# Stepwise edits to a minibinder against a Dielma fastidiosa PRD domain protein

The starting design is a helical minibinder of 64 residues, and the prediction cannot place it on its target with any confidence. That target is a PRD domain protein of the TIGR03582 family from Dielma fastidiosa, of which the sequence here may be a single domain.

Target sequence: MKLKYLDTILNNSDVSAEVSEEIVRCMKQVDEKLKQLKIEFSDENAEMVFTNHLVALTKRILSKEFIPDLDDSLMEGVSLQAMQLSEELVKDLFESHGCEVNKSELFLVATHIQLYLENRKDGKNNE

Starting design: SKIDIFYFALDVVKFFKLKGNPEKAKKVIEEIKRIIKENPPKSEKFNFKMFDFLDDLLEVLKSQ

Computed backbone of the complex, before any changes:
């Protein structure tokens, strides 16, 4: 995750300094989880898109205003591994803010992880 | 919130198009429209803008 871009992302957003500080704390905790899970983006654009998504997710958690609940049959195309990694990555982010884990939000995170997993396999030239 | 719907719809369309499954993206967008009709936001102006955006995405998916 590109923690050094957080200042730019947050300066372009409509949040108070107090909310901005909380988002920075949350993103540092998520980044530690990324390292523990060995999720390392090689594509800078994908990493930036994911960082922006995680900031947006954190804003939704802090405001308790989530995306619509989708039917399970519509949340396909991600592996069990991607869904498990998604939950491991953000479960504490939800629960530490008094929120239940939201399955549609997990799915959105998992789409980024799924594309990472697919790109990692395709890009294994030096492993 | 209005931001959530835009980003959710864009993420889903991008993901399923990359996976070669635009039909799933279309079904998700149709479900989003249904949910909004059943739980309309307070602002009529915001609601109209959301439906225009979702219809534009559906048209893009048809033009594959």
């Amino acid at each position: 995750m590109k923690l050094k871009y957080l200042d730019t992302i947050l300066n372009n957003s409509d949040v108070s300094a107090e909310v901005s500080e909380e988002i920075v704390r949350c993103m540092k905790q998520v980044d530690e989880k990324l390292k523990q899970l060995k999720i390392e983006f090689s594509d800078e654009n994908a990493e930036m898109v994911f960082t922006n998504h995680l900031v947006a997710l954190t804003k939704r958690i802090l405001s308790k205003e989530f995306i619509p609940d989708l039917d399970d049959s519509l949340m396909e195309g991600v592996s069990l591994q991607a869904m498990q990694l998604s939950e491991e990555l953000v479960k504490d982010l939800f629960e530490s803010h008094g929120c239940e884990v939201n399955k549609s939000e997990l799915f959105l995170v998992a789409t980024h992880i799924q594309l990472y997993l697919e790109n990692r396999k395709d890009g294994k030239n030096n492993e | 919130s209005k931001i959530d719907i835009f980003y959710f719809a864009l993420d889903v369309v991008k993901f399923f198009k990359l996976k070669g499954n635009p039909e799933k993206a279309k079904k998700v967008i149709e479900e989003i429209k249904r949910i909004i009709k059943e739980n309309p936001p307070k602002s009529e102006k915001f609601n109209f803008k959301m439906f225009d955006f979702l219809d534009d995405l559906l048209e893009v998916l048809k033009s594959q």

Nothing here is measured in a laboratory: both the structures and the effect of each edit are computed. Each step edits the best design so far, called the reference, and is compared with it.

## Step 1: lysine 24 to serine

Changing lysine 24 to serine, in the binder's second helix, gives a design that scores below the start. The edit replaces a long, positively charged side chain with a short, neutral one. Neither design has a reliable position on the target, so contacts cannot explain the difference. Lys24 is retained.

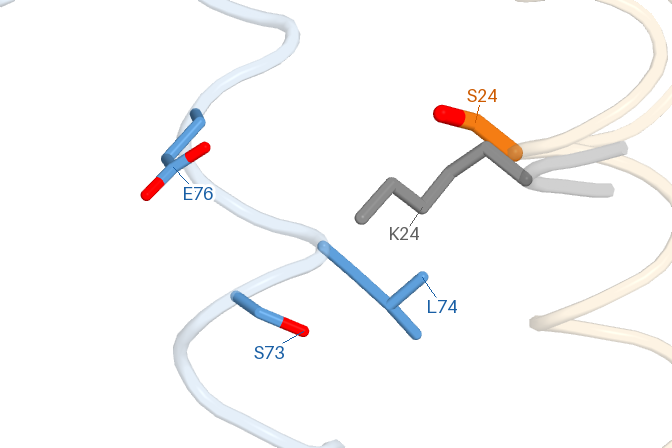
Lysine 24 to serine, with the old side chain in gray, the new one in orange, and target residues Ser73, Leu74 and Glu76 in blue. The close-ups each come from a single predicted structure, whose polar contacts are dashed; only those that persist from model to model count as bonds in the text.

## Step 2: phenylalanine 16 to leucine

With phenylalanine 16 to leucine, in the first helix, predicted affinity decreases. The position stays hydrophobic but loses its aromatic ring and some bulk. The binder's placement is still uncertain, so no particular interaction can be blamed, and the starting design remains the reference.

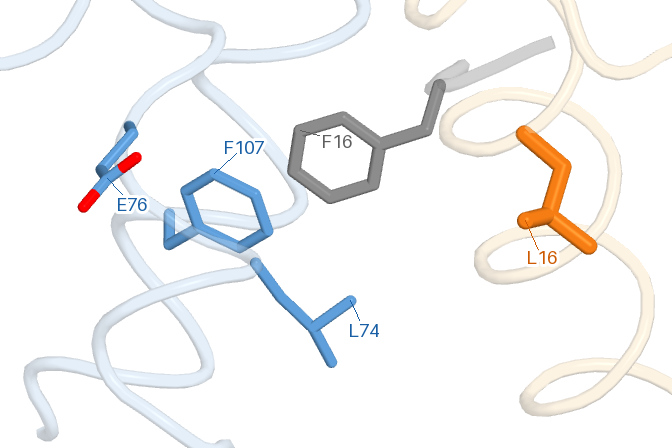
Phenylalanine 16 to leucine, shown with target residues Leu74, Glu76 and Phe107.

## Step 3: phenylalanine 16 to tyrosine

With phenylalanine 16 to tyrosine, the modelled interface improves. The binder now takes a defined position, in which its Tyr16 hydrogen bonds to the backbone of target Leu74 and Gly77 and rests against that glycine.

Tyrosine differs from phenylalanine only by a hydroxyl. Where a helix gives way to a loop, as the target's does here, backbone groups are often free to take a hydrogen-bond partner. The hydroxyl probably supplies an anchor that neither phenylalanine nor leucine can offer. This design becomes the reference.

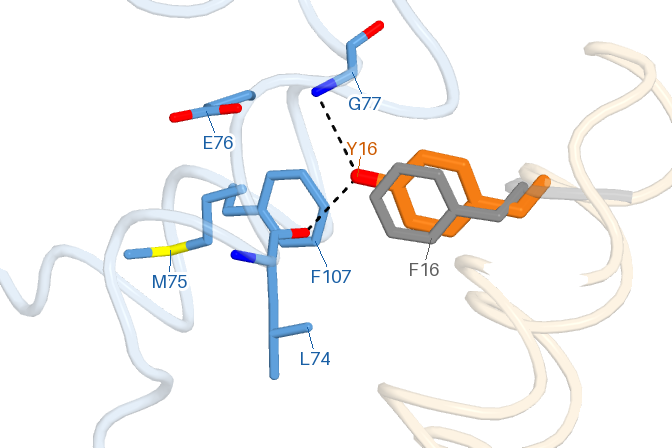
Phenylalanine 16 to tyrosine, with target residues Leu74 through Gly77 and Phe107.

## Step 4: aspartate 4 to alanine

Editing aspartate 4 to alanine, in the loop before the first helix, leaves predicted affinity about the same. Binder Asp4 lies against target Arg60 and forms a salt bridge with it, whereas alanine only grazes target Arg60 and Ile67. Binder Val12 also loses contact with target Phe107. These interactions appear to add little in this design, and the edit is not kept.

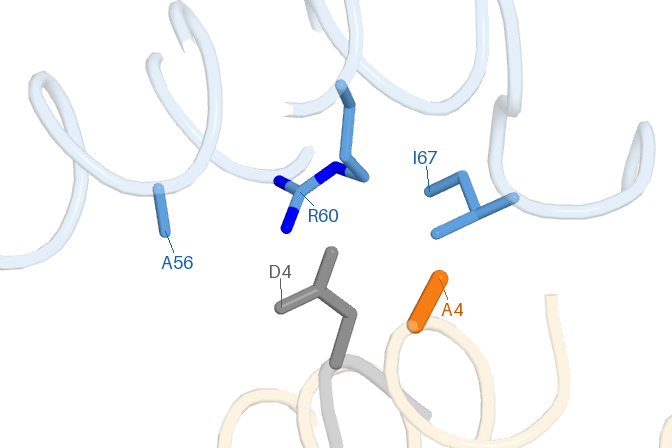
Aspartate 4 to alanine, with target residues Ala56, Arg60 and Ile67.

## Step 5: phenylalanine 8 to tyrosine, phenylalanine 15 to tyrosine, isoleucine 35 to valine

Together, phenylalanine 8 to tyrosine, phenylalanine 15 to tyrosine and isoleucine 35 to valine score far below the reference, and the binder is no longer placed reliably.

In the reference, two rings project from the binder's first helix. Phe8 sits among target Ile67, Leu70 and Leu108, while Phe15 fits against target Gly77, Val78, Thr111, Gln114 and Leu115. On the second helix, binder Ile35 meets target Pro68. Hydroxyls may be costly to bury at these largely nonpolar sites, and valine has less reach than isoleucine, but the three effects cannot be separated. All are discarded.

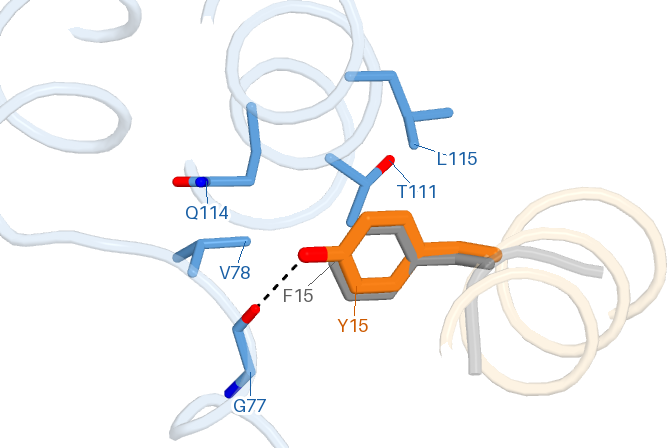
Phenylalanine 15 to tyrosine, with target residues Gly77, Val78, Thr111, Gln114 and Leu115.

## Step 6: phenylalanine 8 to methionine, leucine 10 to aspartate, valine 12 to alanine

Combining phenylalanine 8 to methionine, leucine 10 to aspartate and valine 12 to alanine is expected to reduce affinity sharply. No dependable binding position remains.

All three edits lie in the first helix. Binder Phe8 occupies the patch around target Leu70, and binder Val12 touches target Phe107, so both edits there remove nonpolar bulk from the interface. Binder Leu10 has no consistent target contact, but aspartate is a poor helix former and might unsettle the fold. The cause is not isolated, and the reference stands.

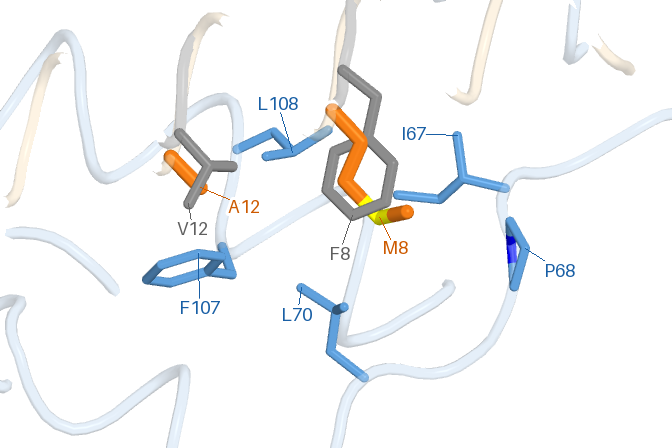
Phenylalanine 8 to methionine and valine 12 to alanine, with target residues Ile67, Pro68, Leu70, Phe107 and Leu108.

## Step 7: aspartate 4 to glutamate, phenylalanine 15 to valine, isoleucine 35 to glutamate

After aspartate 4 to glutamate, phenylalanine 15 to valine and isoleucine 35 to glutamate, the modelled interface deteriorates severely, leaving the binder's position unresolved.

Glutamate at position 4 preserves the charge that pairs with target Arg60. The other edits are more drastic: valine is probably too small to span the site between target Val78 and Leu115, and glutamate 35 puts a charge where isoleucine meets target Pro68. Either could contribute, and none of the three is carried forward.

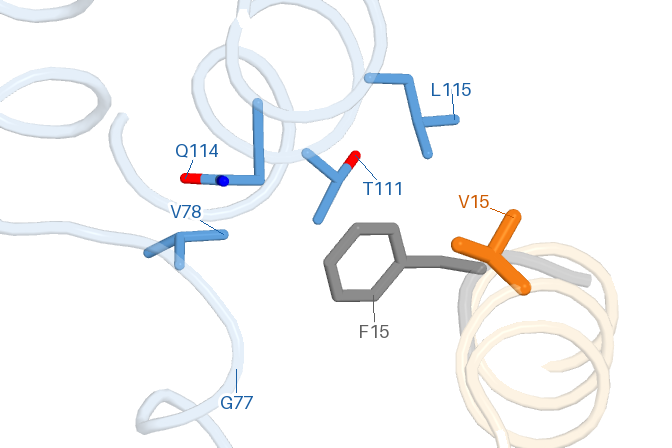
Phenylalanine 15 to valine, with the variant overlaid on the earlier design's pose beside target Gly77, Val78, Thr111, Gln114 and Leu115.

## Step 8: aspartate 4 to glutamine, tyrosine 16 to alanine, glutamate 31 to arginine

With aspartate 4 to glutamine, tyrosine 16 to alanine and glutamate 31 to arginine, predicted affinity decreases greatly, and the prediction again fails to settle on a placement.

Alanine cannot make the side-chain hydrogen bonds of binder Tyr16, a likely cause given step 3. However, the variant also removes the charge facing target Arg60 and reverses that of binder Glu31, which lies against target Leu74. The reference is unchanged.

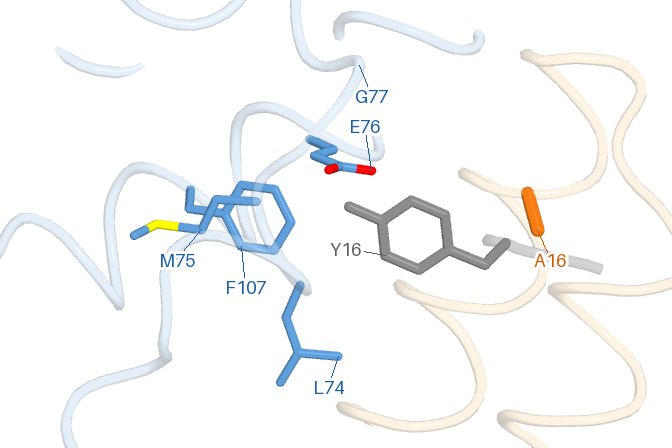
Tyrosine 16 to alanine, with target residues Leu74 through Gly77 and Phe107.

## Step 9: leucine 18 to alanine

Leucine 18 to alanine, late in the first helix, scores about level with the reference. Either side chain only brushes target Leu115, which suggests that the position is peripheral in this design. The contact between binder Val12 and target Phe107 again disappears without evident cost. Leu18 stays.

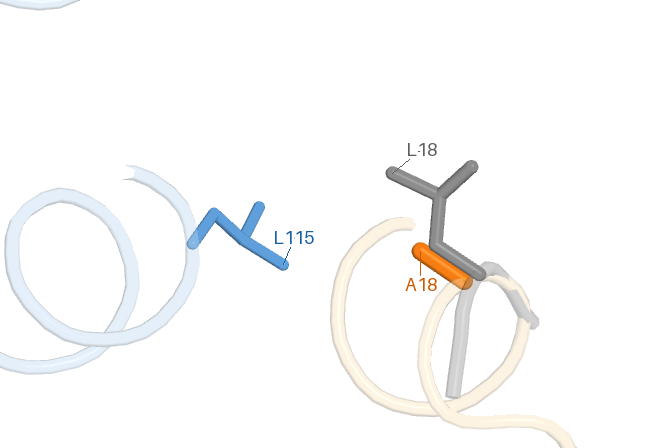
Leucine 18 to alanine, beside target Leu115.

## Step 10: tyrosine 7 to aspartate, aspartate 11 to threonine, glutamate 31 to histidine

Combining tyrosine 7 to aspartate, aspartate 11 to threonine and glutamate 31 to histidine is expected to enhance affinity.

Binder Tyr7 has no lasting target contact, whereas Asp7 forms a salt bridge with target Arg60, hydrogen bonds to target His53 and sits against that histidine and target Ala56. Binder Asp11 only skims target His53 and His112, while Thr11, neutral and bearing a methyl group, rests on target Leu108. Binder His31 keeps the contact with target Leu74, adds one with Leu70 and hydrogen bonds to the backbone of Asp69.

Meanwhile, binder Asp4 releases target Arg60, and binder Val12 leaves target Phe107. The gains apparently outweigh these losses, although no single edit can take the credit. All three enter the reference.

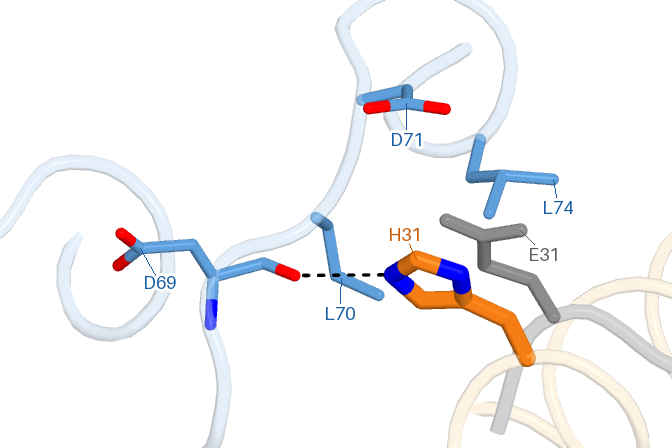
Glutamate 31 to histidine, with target residues Asp69, Leu70, Asp71 and Leu74.

## Step 11: alanine 9 to valine, valine 12 to leucine, tyrosine 16 to phenylalanine

The design carrying alanine 9 to valine, valine 12 to leucine and tyrosine 16 to phenylalanine scores below the reference.

Position 9 has no steady target partner in either form. Binder Leu12 reaches target Leu70, Phe107 and Leu108, and binder Thr11 gains target His112, although binder Phe8 loses target Leu70. Removing the hydroxyl at position 16 eliminates its hydrogen bonds, which in this reference go to the backbone of target Leu74 and Glu76. The added packing plausibly fails to make up for that anchor, and the edits are dropped.

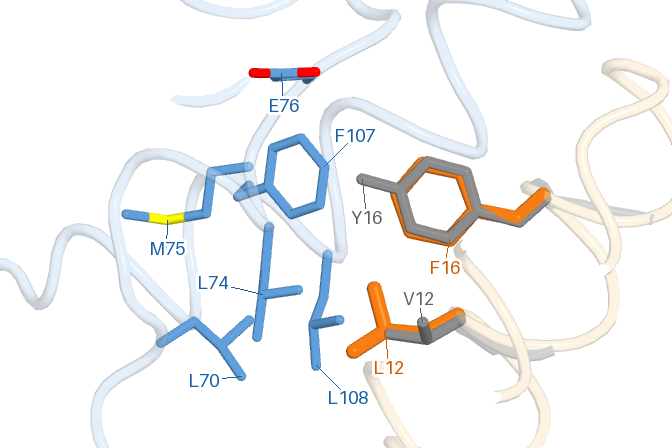
Tyrosine 16 to phenylalanine and valine 12 to leucine, with target residues Leu70, Leu74, Met75, Glu76, Phe107 and Leu108.

## Step 12: phenylalanine 48 to valine

On changing phenylalanine 48 to valine, in the third helix, predicted affinity increases. Neither residue has a consistent contact with the target, so the contacts do not explain the gain. An indirect effect on the packing of the binder's own helices is possible. Val48 is carried forward.

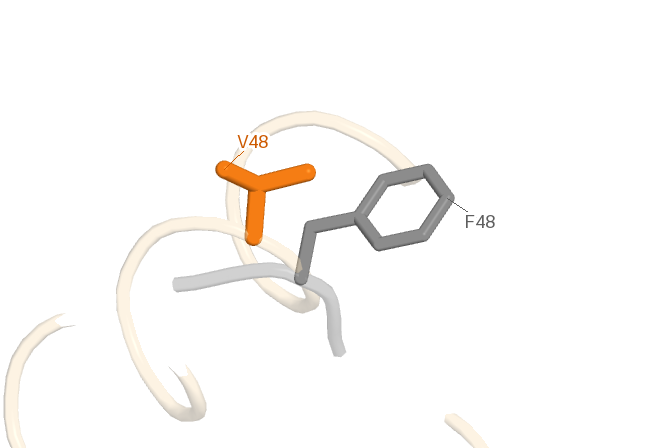
Phenylalanine 48 to valine, with no target residue near enough to be drawn.

## Step 13: aspartate 4 to alanine

Applied to the present reference, aspartate 4 to alanine makes the modelled interface deteriorate greatly. Binder Asp4 has no stable target contact here, and alanine actually gains packing against target Arg60 and Ile67. However, binder Asp7 loses its packing against target His53 and Ala56.

The same edit is neutral in step 4, before Asp7 is present. One reading is that alanine shifts this end of the binder, which matters only once Asp7 has a fit to lose. Asp4 is retained.

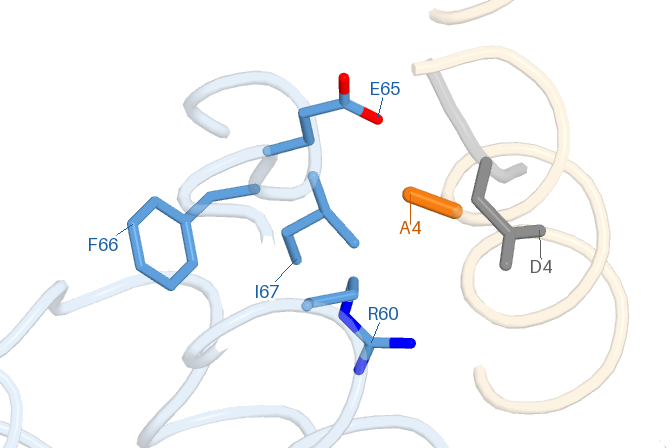
Aspartate 4 to alanine, with target residues Arg60, Glu65, Phe66 and Ile67.

## Step 14: isoleucine 5 to valine, phenylalanine 8 to methionine, isoleucine 35 to histidine

Together, isoleucine 5 to valine, phenylalanine 8 to methionine and isoleucine 35 to histidine score above the reference.

The edited positions keep their partners: binder Met8 lies against target Ile67, Pro68, Leu70 and Leu108, binder His35 meets target Pro68, and position 5 still has no regular contact. Elsewhere, binder Asp4 recovers its packing and salt bridge with target Arg60. Flexible methionine may let the helix settle differently, but its contribution is not isolated. Its presence here does suggest that the loss in step 6 reflects the accompanying edits or the earlier background. All three edits are kept.

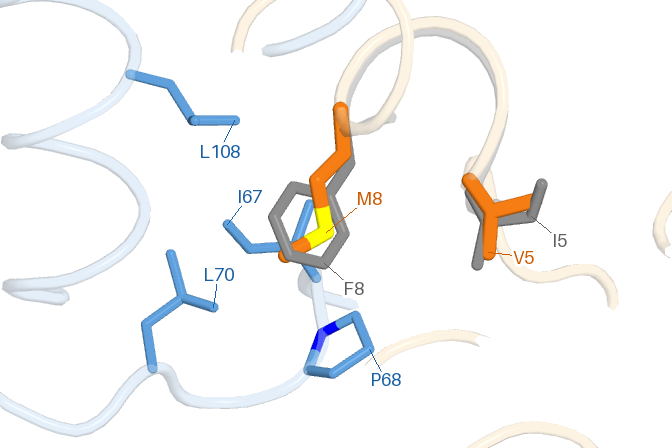
Phenylalanine 8 to methionine and isoleucine 5 to valine, with target residues Ile67, Pro68, Leu70 and Leu108.

## Step 15: leucine 10 to aspartate, lysine 19 to methionine, lysine 37 to arginine

The set of leucine 10 to aspartate, lysine 19 to methionine and lysine 37 to arginine is expected to reduce affinity.

Binder Lys19, at the end of the first helix, forms a salt bridge with target Glu118. Uncharged methionine gives this up and scarcely reaches target Gly77 and Leu115. Positions 10 and 37 engage the target neither before nor after, while binder Val12 gains contact with target Phe107 and Leu108. The lost charge pair is a plausible cause, though aspartate 10 may also weaken the helix. The edits are not adopted.

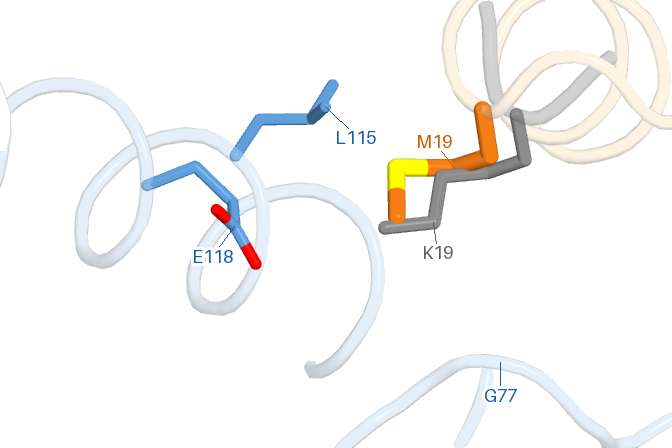
Lysine 19 to methionine, with target residues Gly77, Leu115 and Glu118.

## Step 16: aspartate 7 to phenylalanine, threonine 11 to asparagine, histidine 35 to isoleucine

With aspartate 7 to phenylalanine, threonine 11 to asparagine and histidine 35 to isoleucine, predicted affinity decreases steeply.

Binder Phe7 finds no steady partner, forfeiting aspartate's interactions with target His53, Ala56 and Arg60. Binder Asn11 trades contact with target Leu108 for hydrogen bonds to target Thr111 and His112. Binder Ile35 still meets target Pro68, now joined by binder Val5. Losing Asp7 is a likely cause, consistent with step 13, but the other edits may share in it. The reference is kept.

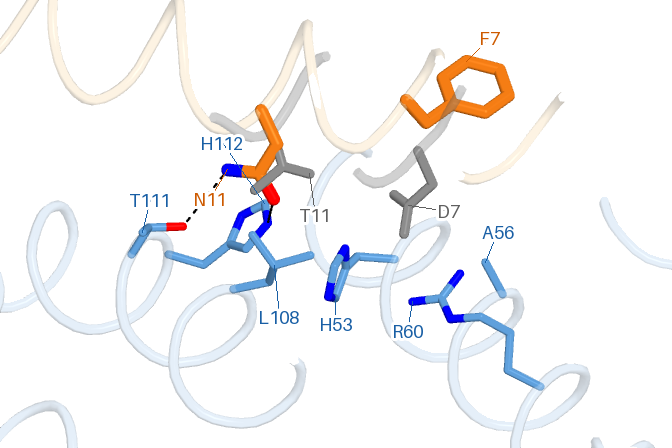
Threonine 11 to asparagine and aspartate 7 to phenylalanine, with target residues His53, Ala56, Arg60, Leu108, Thr111 and His112.

## The final design and what the target favors

The best design is that of step 14, which scores far above the start and has a confidently predicted interface. It differs from the start at Val5, Asp7, Met8, Thr11, Tyr16, His31, His35 and Val48.

Final design: SKIDVFDMALTVVKFYKLKGNPEKAKKVIEHIKRHIKENPPKSEKFNVKMFDFLDDLLEVLKSQ

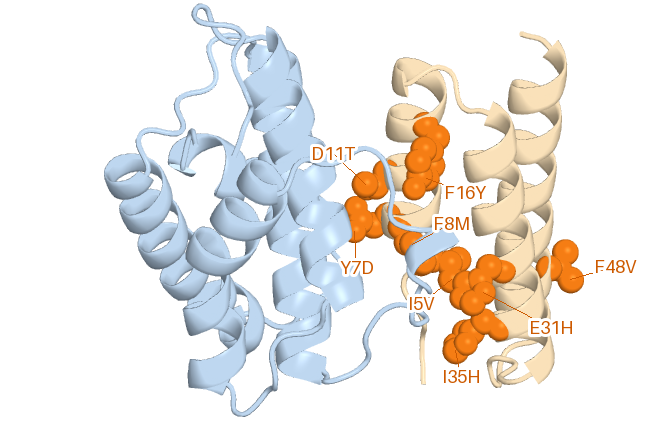
The final complex, with the target in pale blue, the binder in pale orange and the side chains that differ from the start as orange spheres.

The predictions favor a first helix with a nonpolar middle and polar anchors at both ends. In the middle, binder position 8 takes methionine or phenylalanine against target Ile67, Pro68, Leu70 and Leu108, binder Thr11 adjoins the same patch, and binder Phe15 fills the site between target Val78 and Leu115. At one end, aspartates at binder positions 4 and 7 pair with target Arg60, with Asp7 also bonding to target His53. At the other, binder Lys19 pairs with target Glu118, and binder Tyr16, whose hydroxyl has the most direct support, bonds to the target backbone.

The second helix adds a flanking surface. Binder Lys24, Val28 and His31 gather around target Leu74, and binder His35 rests on target Pro68. Lysine is favored over serine at position 24, perhaps because it can reach target Glu76 and the backbone of target Ser73, as it does in the final model.

The predictions disfavor removing the hydroxyl of binder Tyr16, or changing Asp4 to alanine once Asp7 is present. On the weaker evidence of combined edits, they also disfavor replacing binder Asp7 or Lys19, shrinking Phe15, adding hydroxyls to rings at positions 8 and 15, and placing acids at positions 10 and 35. Where an edit disturbs a polar anchor that the design relies on, extra nonpolar contact does not restore predicted affinity.